The target was a YlmC/YmxH family sporulation protein from Caldibacillus debilis: MYFFQLQAKEIINMTDGRRLGVVVDLDIEPESGKIKSLIVRKRFSLRNRKDGKEEYVIPWSGILKIGEDVLFVRLNDGGKRKI

The starting binder was a nanobody, numbered here sequentially along its chain: QVQLVESGGGLVQAGGSLRLSCAASGSVSSVYRFGWYRQAPGKQRDFLAVITKSGSDFYADSVKGRFTISRDNAKNTAYLQMNSLKVEDTAVYYCAAALGMYSDFSYWGQGTQVTVSS

The site on the target combined hydrophobic strand residues (Ile12, Leu64, Val70, Phe72) and loop residue Met14 with charged surroundings. These included the acids Glu10, Asp16, Glu68 and Asp69 and the bases Arg18, Arg19, Arg43 and Lys65. Initially, the binder's CDR2 covered target Met14, Lys65 and Phe72, CDR3 lay along Glu10, Gly17, Arg19 and Arg43, and CDR1 reached Ile12 and Asp69. Framework residues also touched Met14, Asp16 and Gly17.

All structures and binding changes here were computed predictions, not measurements. Every mutation was in the binder, and each candidate was built on the running best and compared with it.

All told, the Y32M and F105Y variant was predicted to bind the target much more strongly. In CDR1, Met32 gave up tyrosine's hydrogen bond to target Asp69. In CDR3, Tyr105 only grazed target Gly17 and Arg18, whereas phenylalanine had rested on Gly17. Neither change explains the gain, though binder Arg33 acquired a salt bridge to target Glu10. Both mutations were carried forward.

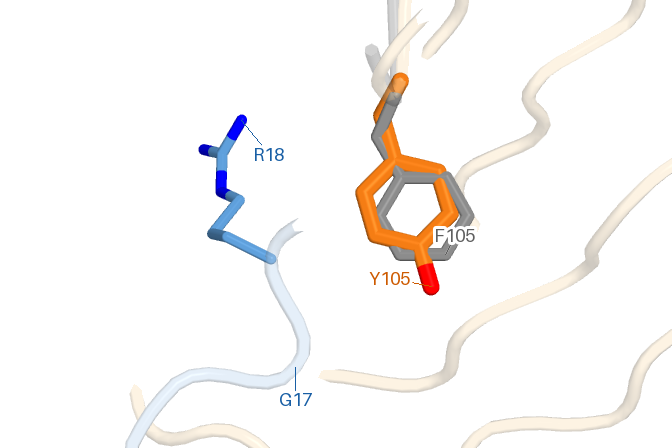
F105Y near target Gly17 and Arg18, with the old binder laid onto the new pose; old side chains are gray, new ones orange and target residues blue. Throughout, dashed lines are the polar contacts of just the one model drawn; the description keeps to bonds found in a majority of the models.

Through K53R and D57T, both in CDR2, the binder's predicted affinity fell. Position 53 hardly reached target Asp69 with either side chain. Thr57 kept the backbone hydrogen bond to target Lys65 but lacked the charge for aspartate's salt bridge, a likely cause of the loss. The pair was dropped.

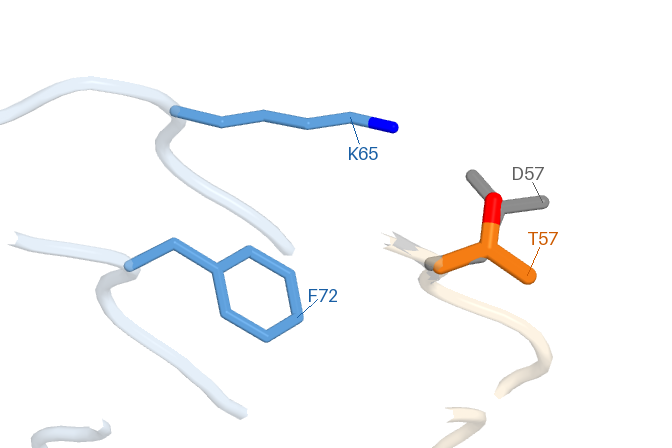
D57T with target Lys65 and Phe72.

With S56G and D57Y, the modelled association deteriorated sharply. Without a side chain, Gly56 retained little of serine's packing against target Phe72, and neutral Tyr57 held Lys65 only through the backbone. Either loss in CDR2 could have mattered, and neither mutation was kept.

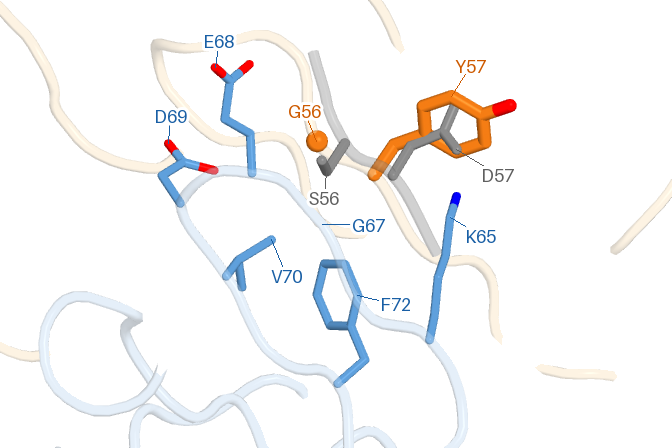
D57Y and S56G with target Lys65, Asp69, Val70 and Phe72.

For R33G and S56T, the predicted outcome was a large loss of affinity, and the pair was discarded. No reliable pose emerged to show new contacts. Glycine removed the CDR1 side chain that had paired with target Glu10 and lain against Ile12 and Arg19. That seems more disruptive than adding a methyl group beside Phe72, but the effects were not separated.

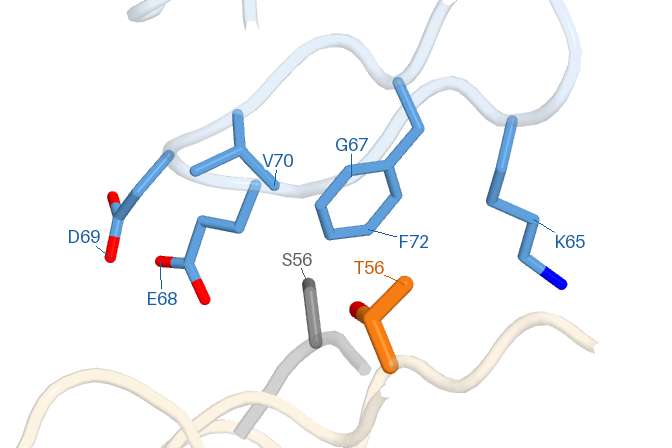
S56T with target Asp69, Val70 and Phe72.

The D57T and Y102E variant was predicted to bind far less strongly than the running best, which stayed in place. Its pose was uncertain. The mutations removed the charge facing target Lys65 and the CDR3 ring that had lain against Arg19, Val22 and Arg43. Since D57T had already appeared in a weaker candidate, Glu102 could not be singled out.

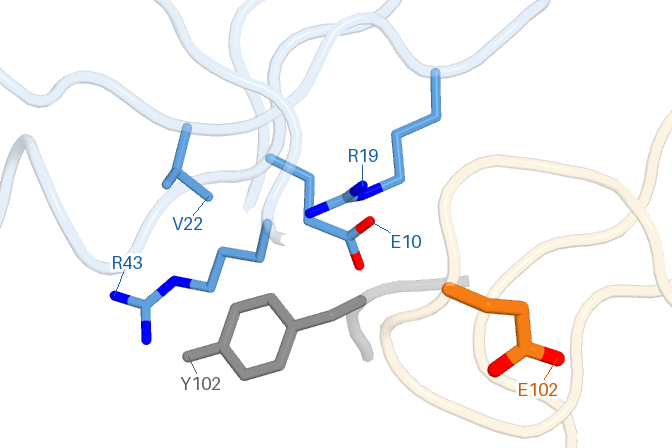
Y102E laid onto the earlier pose, with target Glu10, Arg19, Val22 and Arg43.

The binder with R33N, F58A and D104P was expected to bind much less avidly, and was set aside. Asn33 hydrogen-bonded to the target's Gly17 backbone instead of pairing with Glu10. In CDR2, the small Ala58 no longer reached target Met14. In CDR3, Pro104 lay against Asp16, giving up aspartate's salt bridge to Arg18. The pose also shifted, perhaps because these charged anchors were gone.

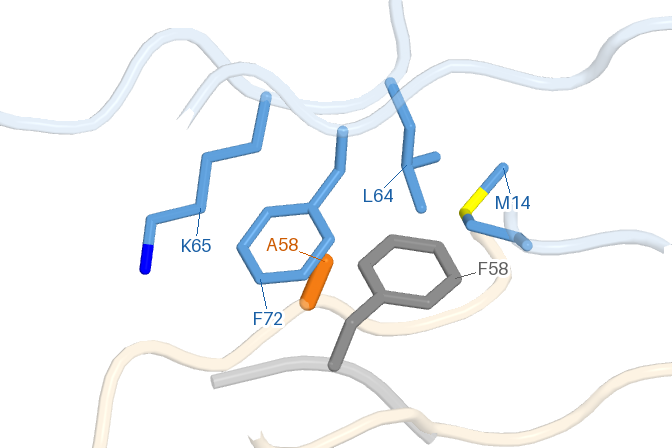
F58A with target Met14, Leu64, Lys65 and Phe72.

Overall, the K53R and S56R variant bound far more weakly in the prediction and was not kept. It could not be placed with confidence. Lys53 had contributed little contact, but Ser56 had sat against target Phe72, where a long, charged arginine may have been hard to accommodate.

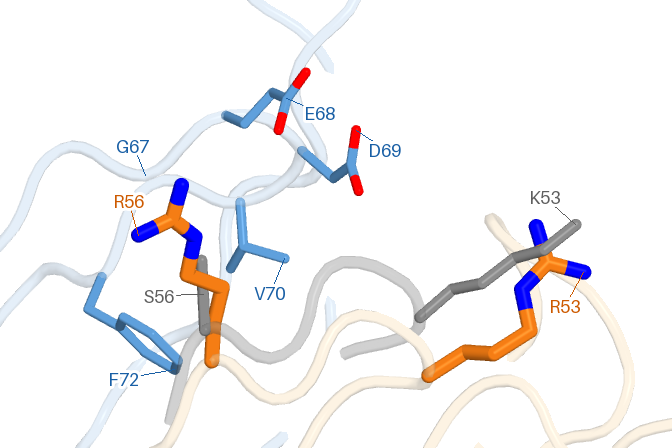
S56R and K53R with target Glu68, Asp69, Val70 and Phe72.

Y102L and D104Y modified CDR3, and predicted affinity fell steeply, leaving no dependable pose. Leucine replaced the ring against target Arg19, Val22 and Arg43, while tyrosine replaced the acid paired with Arg18. Losing negative charge beside these arginines plausibly hurt. Both mutations were dropped.

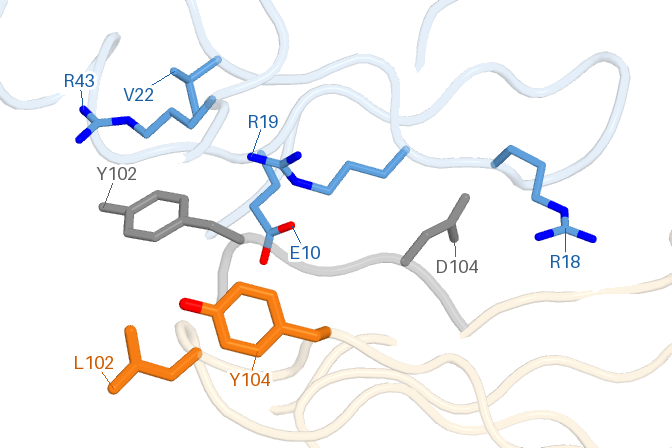
D104Y and Y102L laid onto the earlier pose, with target Arg18, Arg19, Val22 and Arg43.

With V50L and S56L in CDR2, the computed association weakened. Leu50 still met target Phe72 but traded Met14 for Gly17, while Leu56 added Val70 to its Phe72 contact. Binder Thr52 lost its hydrogen bond to target Asp69, suggesting that the extra bulk disturbed the fit. The running best stood.

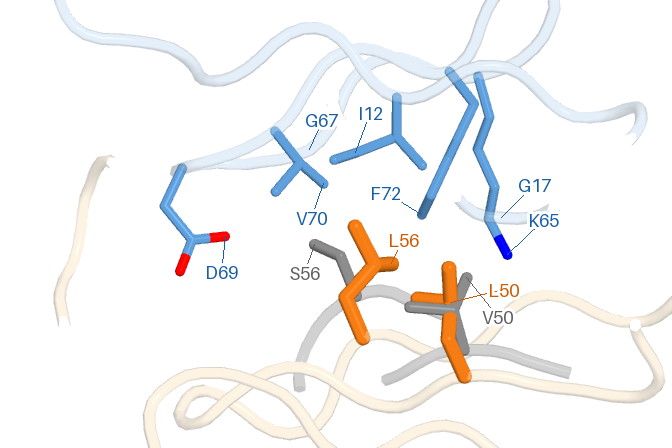
S56L and V50L with target Gly17, Asp69, Val70 and Phe72.

For V50A and S54R, the prediction was a loss of affinity. Ala50 lost valine's contacts with target Met14 and Phe72. Further along CDR2, Arg54 formed a salt bridge with target Glu68 but gave up serine's hydrogen bonds to Asp69. The new charge pair apparently could not offset these losses, and neither mutation was retained.

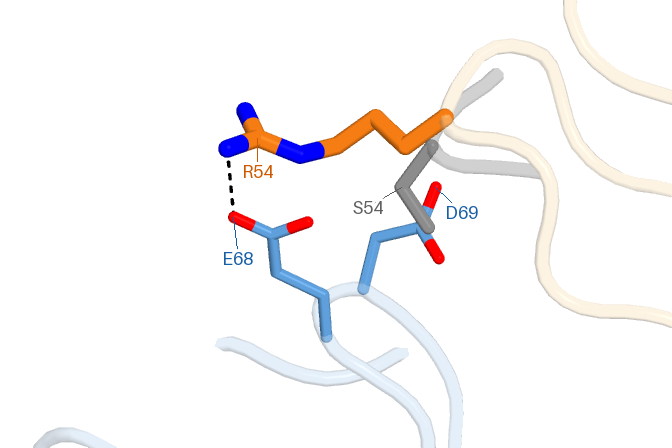
S54R with target Glu68 and Asp69.

The T52D and Y105F variant seemed, by prediction, to bind far less strongly than the running best and was discarded. Its pose was unresolved. Thr52 had hydrogen-bonded to target Asp69 and touched Val70, so an aspartate there probably met repulsion. The reversion at position 105, which had only skimmed Gly17 and Arg18, could not be judged separately.

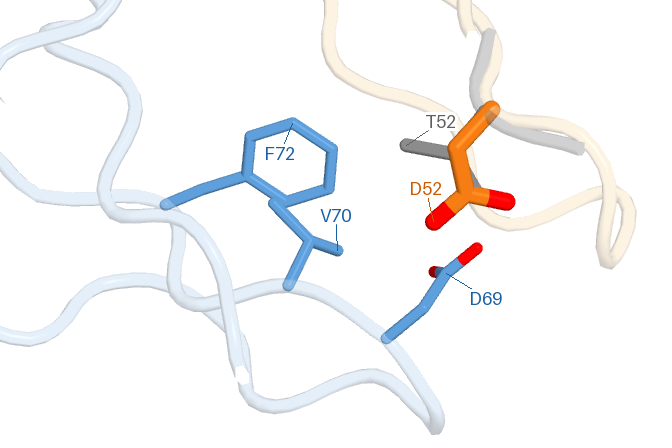
T52D laid onto the earlier pose, with target Asp69, Val70 and Phe72.

The binder with T52N, F58L and Y102S was expected to bind much less avidly. Asn52 preserved threonine's contacts, but Leu58 lost target Lys65, and Ser102 kept only the backbone hydrogen bond to Arg19. Binder Ser54 also lost its backbone bond to target Asp69. These losses may have added up, and the candidate went no further.

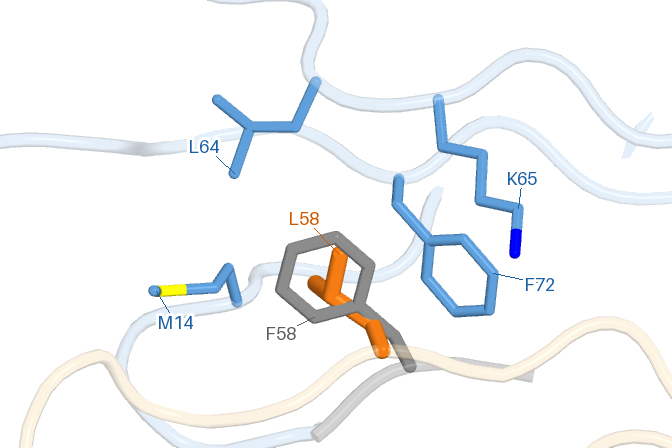
F58L with target Met14, Leu64, Lys65 and Phe72.

All told, V50Y, S54H and D104E gave much weaker predicted binding, with no trustworthy pose, and were dropped. Tyrosine may have crowded valine's place against target Met14 and Phe72. Histidine replaced the serine bonded to Asp69, and glutamate lengthened the acid facing Arg18, so the cause stayed open.

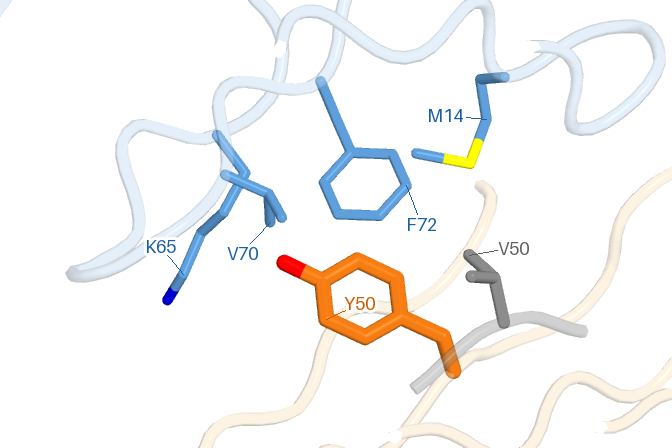
V50Y with target Met14, Lys65, Val70 and Phe72.

Through R33L, D57R and F58H, predicted affinity dropped sharply, and the running best was unchanged. No firm pose was found. Leu33 could not pair with target Glu10, Arg57 put positive charge where Lys65 had met an acid, and His58 brought a more polar ring to the patch around Met14 and Phe72. Any of these could have contributed.

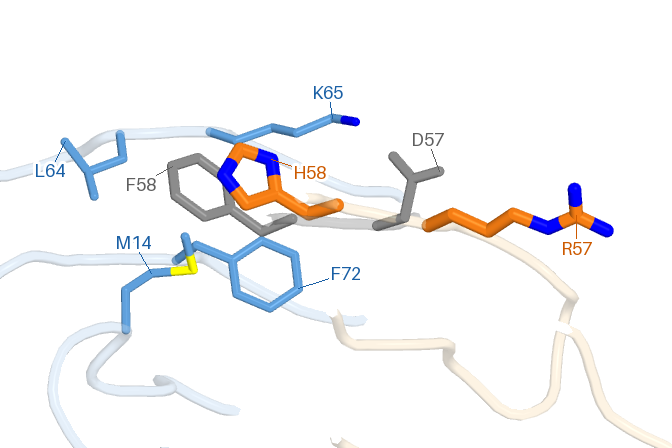
F58H and D57R with target Met14, Leu64, Lys65 and Phe72.

With T52H, F58D and M101N, the modelled association deteriorated greatly and the pose became unreliable. Histidine added bulk beside target Asp69 and Val70, and asparagine shortened the CDR3 residue resting on Glu10. Asp58 brought a charge to the hydrophobic patch, where shedding water would probably be costly. None was kept.

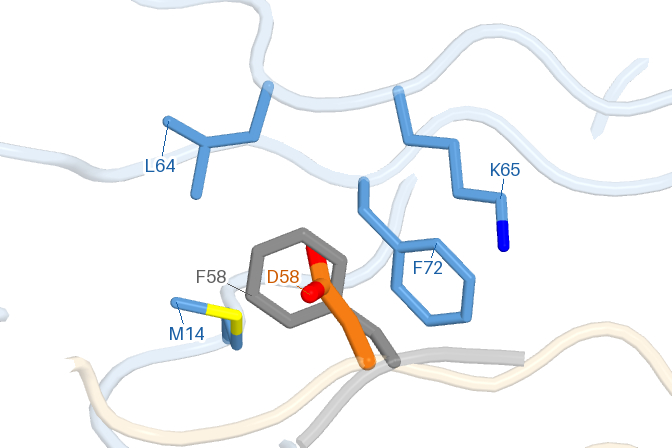
F58D with target Met14, Leu64, Lys65 and Phe72.

For K53T and S54P, the predicted outcome was a large loss of affinity. Thr53 lost lysine's already faint contact with the target. Pro54 still touched target Asp69 but lost Glu68 and serine's hydrogen bonds, probably because proline has neither a backbone NH nor a hydroxyl. The pair was set aside.

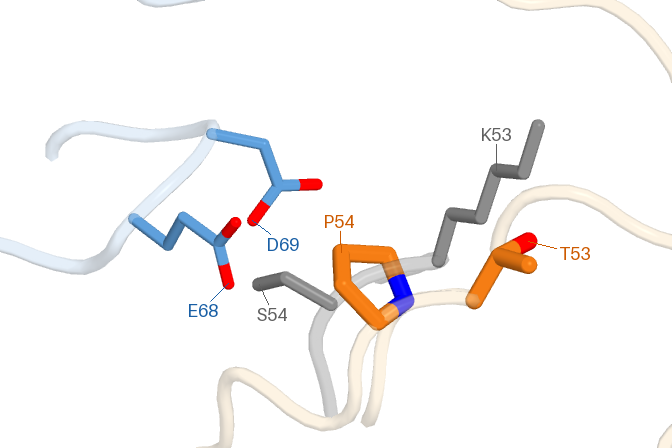
S54P and K53T with target Glu68 and Asp69.

The S54K, F58N and Y102E variant was predicted to bind more strongly and became the running best. Lys54 formed a salt bridge with target Glu68 while keeping the backbone bond to Asp69. Asn58 held Met14 and Phe72 but released Leu64 and Lys65, and Glu102 only brushed Arg19. Binder Ser56 gained a hydrogen bond to target Asp69, and framework Asp61 paired with target Arg74. The added polar contacts may have outweighed the lost packing.

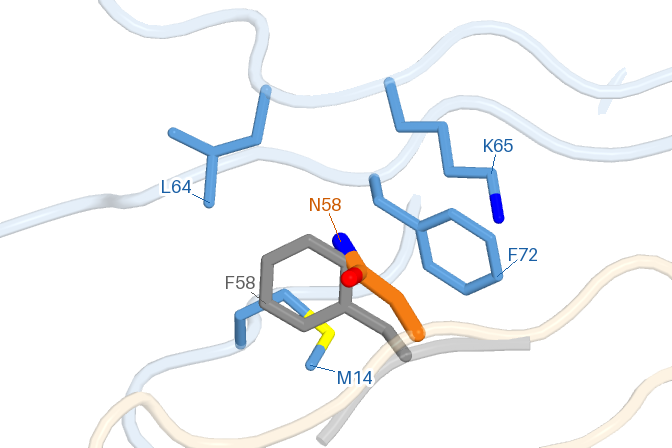
F58N with target Met14, Leu64, Lys65 and Phe72.

The binder with M32Y and S56T was expected to bind more avidly, and both mutations were carried forward. Tyr32 restored the original hydrogen bond to target Asp69, whereas methionine had only grazed Glu10. Thr56 kept serine's contacts with Asp69 and Phe72 and added Val70, presumably through its methyl group. Binder Lys54 lost its backbone bond to Asp69, and the gain could not be assigned to either mutation alone.

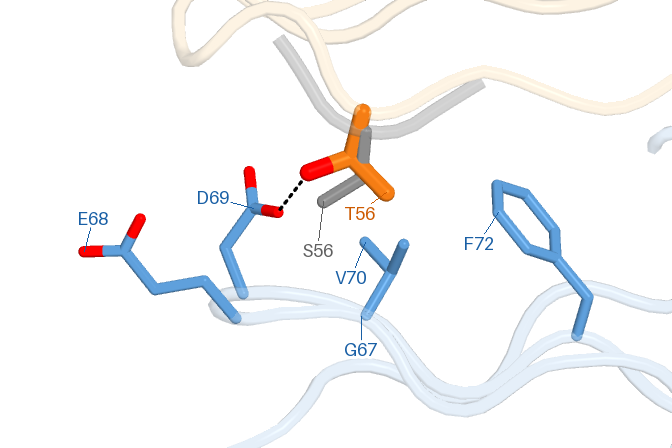
S56T with target Glu68, Asp69, Val70 and Phe72.

Overall, the V50L, N58L and D104L variant was predicted to bind far more weakly and was not kept. Leu58 reached target Leu64, which asparagine had not, but Leu50 lost Met14. Leu104 forfeited the salt bridge to Arg18 and the bond to the Arg19 backbone, and binder Tyr32 lost its bond to target Asp69. Added hydrophobic bulk seemed a poor exchange for these contacts.

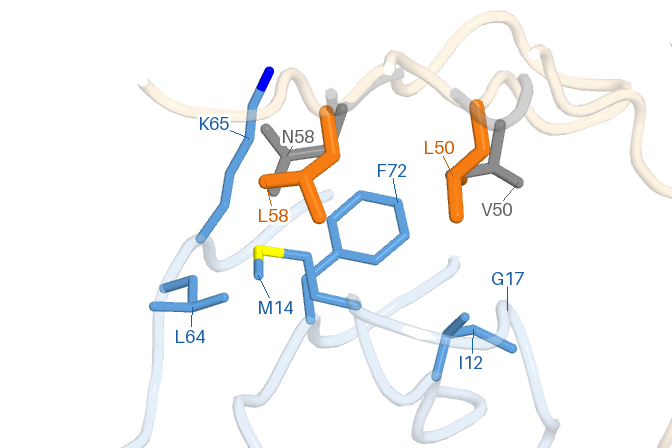
N58L and V50L with target Met14, Gly17, Leu64 and Phe72.

The best design overall carried S54K, S56T, F58N, Y102E and F105Y. It had a confidently modelled interface and was predicted to bind far more strongly than the start: QVQLVESGGGLVQAGGSLRLSCAASGSVSSVYRFGWYRQAPGKQRDFLAVITKKGTDNYADSVKGRFTISRDNAKNTAYLQMNSLKVEDTAVYYCAAALGMESDYSYWGQGTQVTVSS

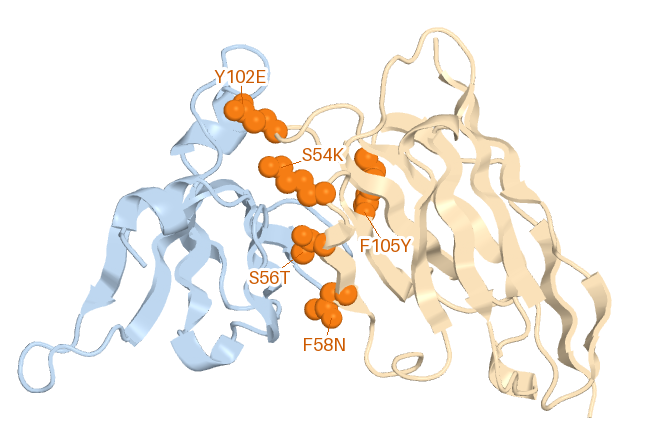
The final complex, with the target pale blue, the binder pale orange and side chains that differ from the start as orange spheres.

For this target, the predictions favored a snug hydrophobic center ringed by polar partners. Binder Val50, Thr56 and Asn58 together covered target Met14, Val70 and Phe72, while framework Tyr37 and Phe47 supported the loop around Asp16. The target's acidic loop suited hydrogen-bond donors at binder positions 32, 52 and 56, facing Asp69, and a lysine at 54, facing Glu68. Its basic residues suited acids: binder Asp57 for Lys65, Asp61 for Arg74, Asp104 for Arg18 and, in the final model, Glu102 for Arg43, despite nearby Glu10.

The predictions disfavored resizing Val50, removing the acid at 57 or 104, and replacing Arg33, which ended up against target Ile12. They also disfavored an acid at 52, proline at 54, and glycine or bulky side chains at 56. These preferences are inferences from mutations made in groups, and context mattered: S56T and Y102E each appeared in both a weaker and a stronger predicted binder.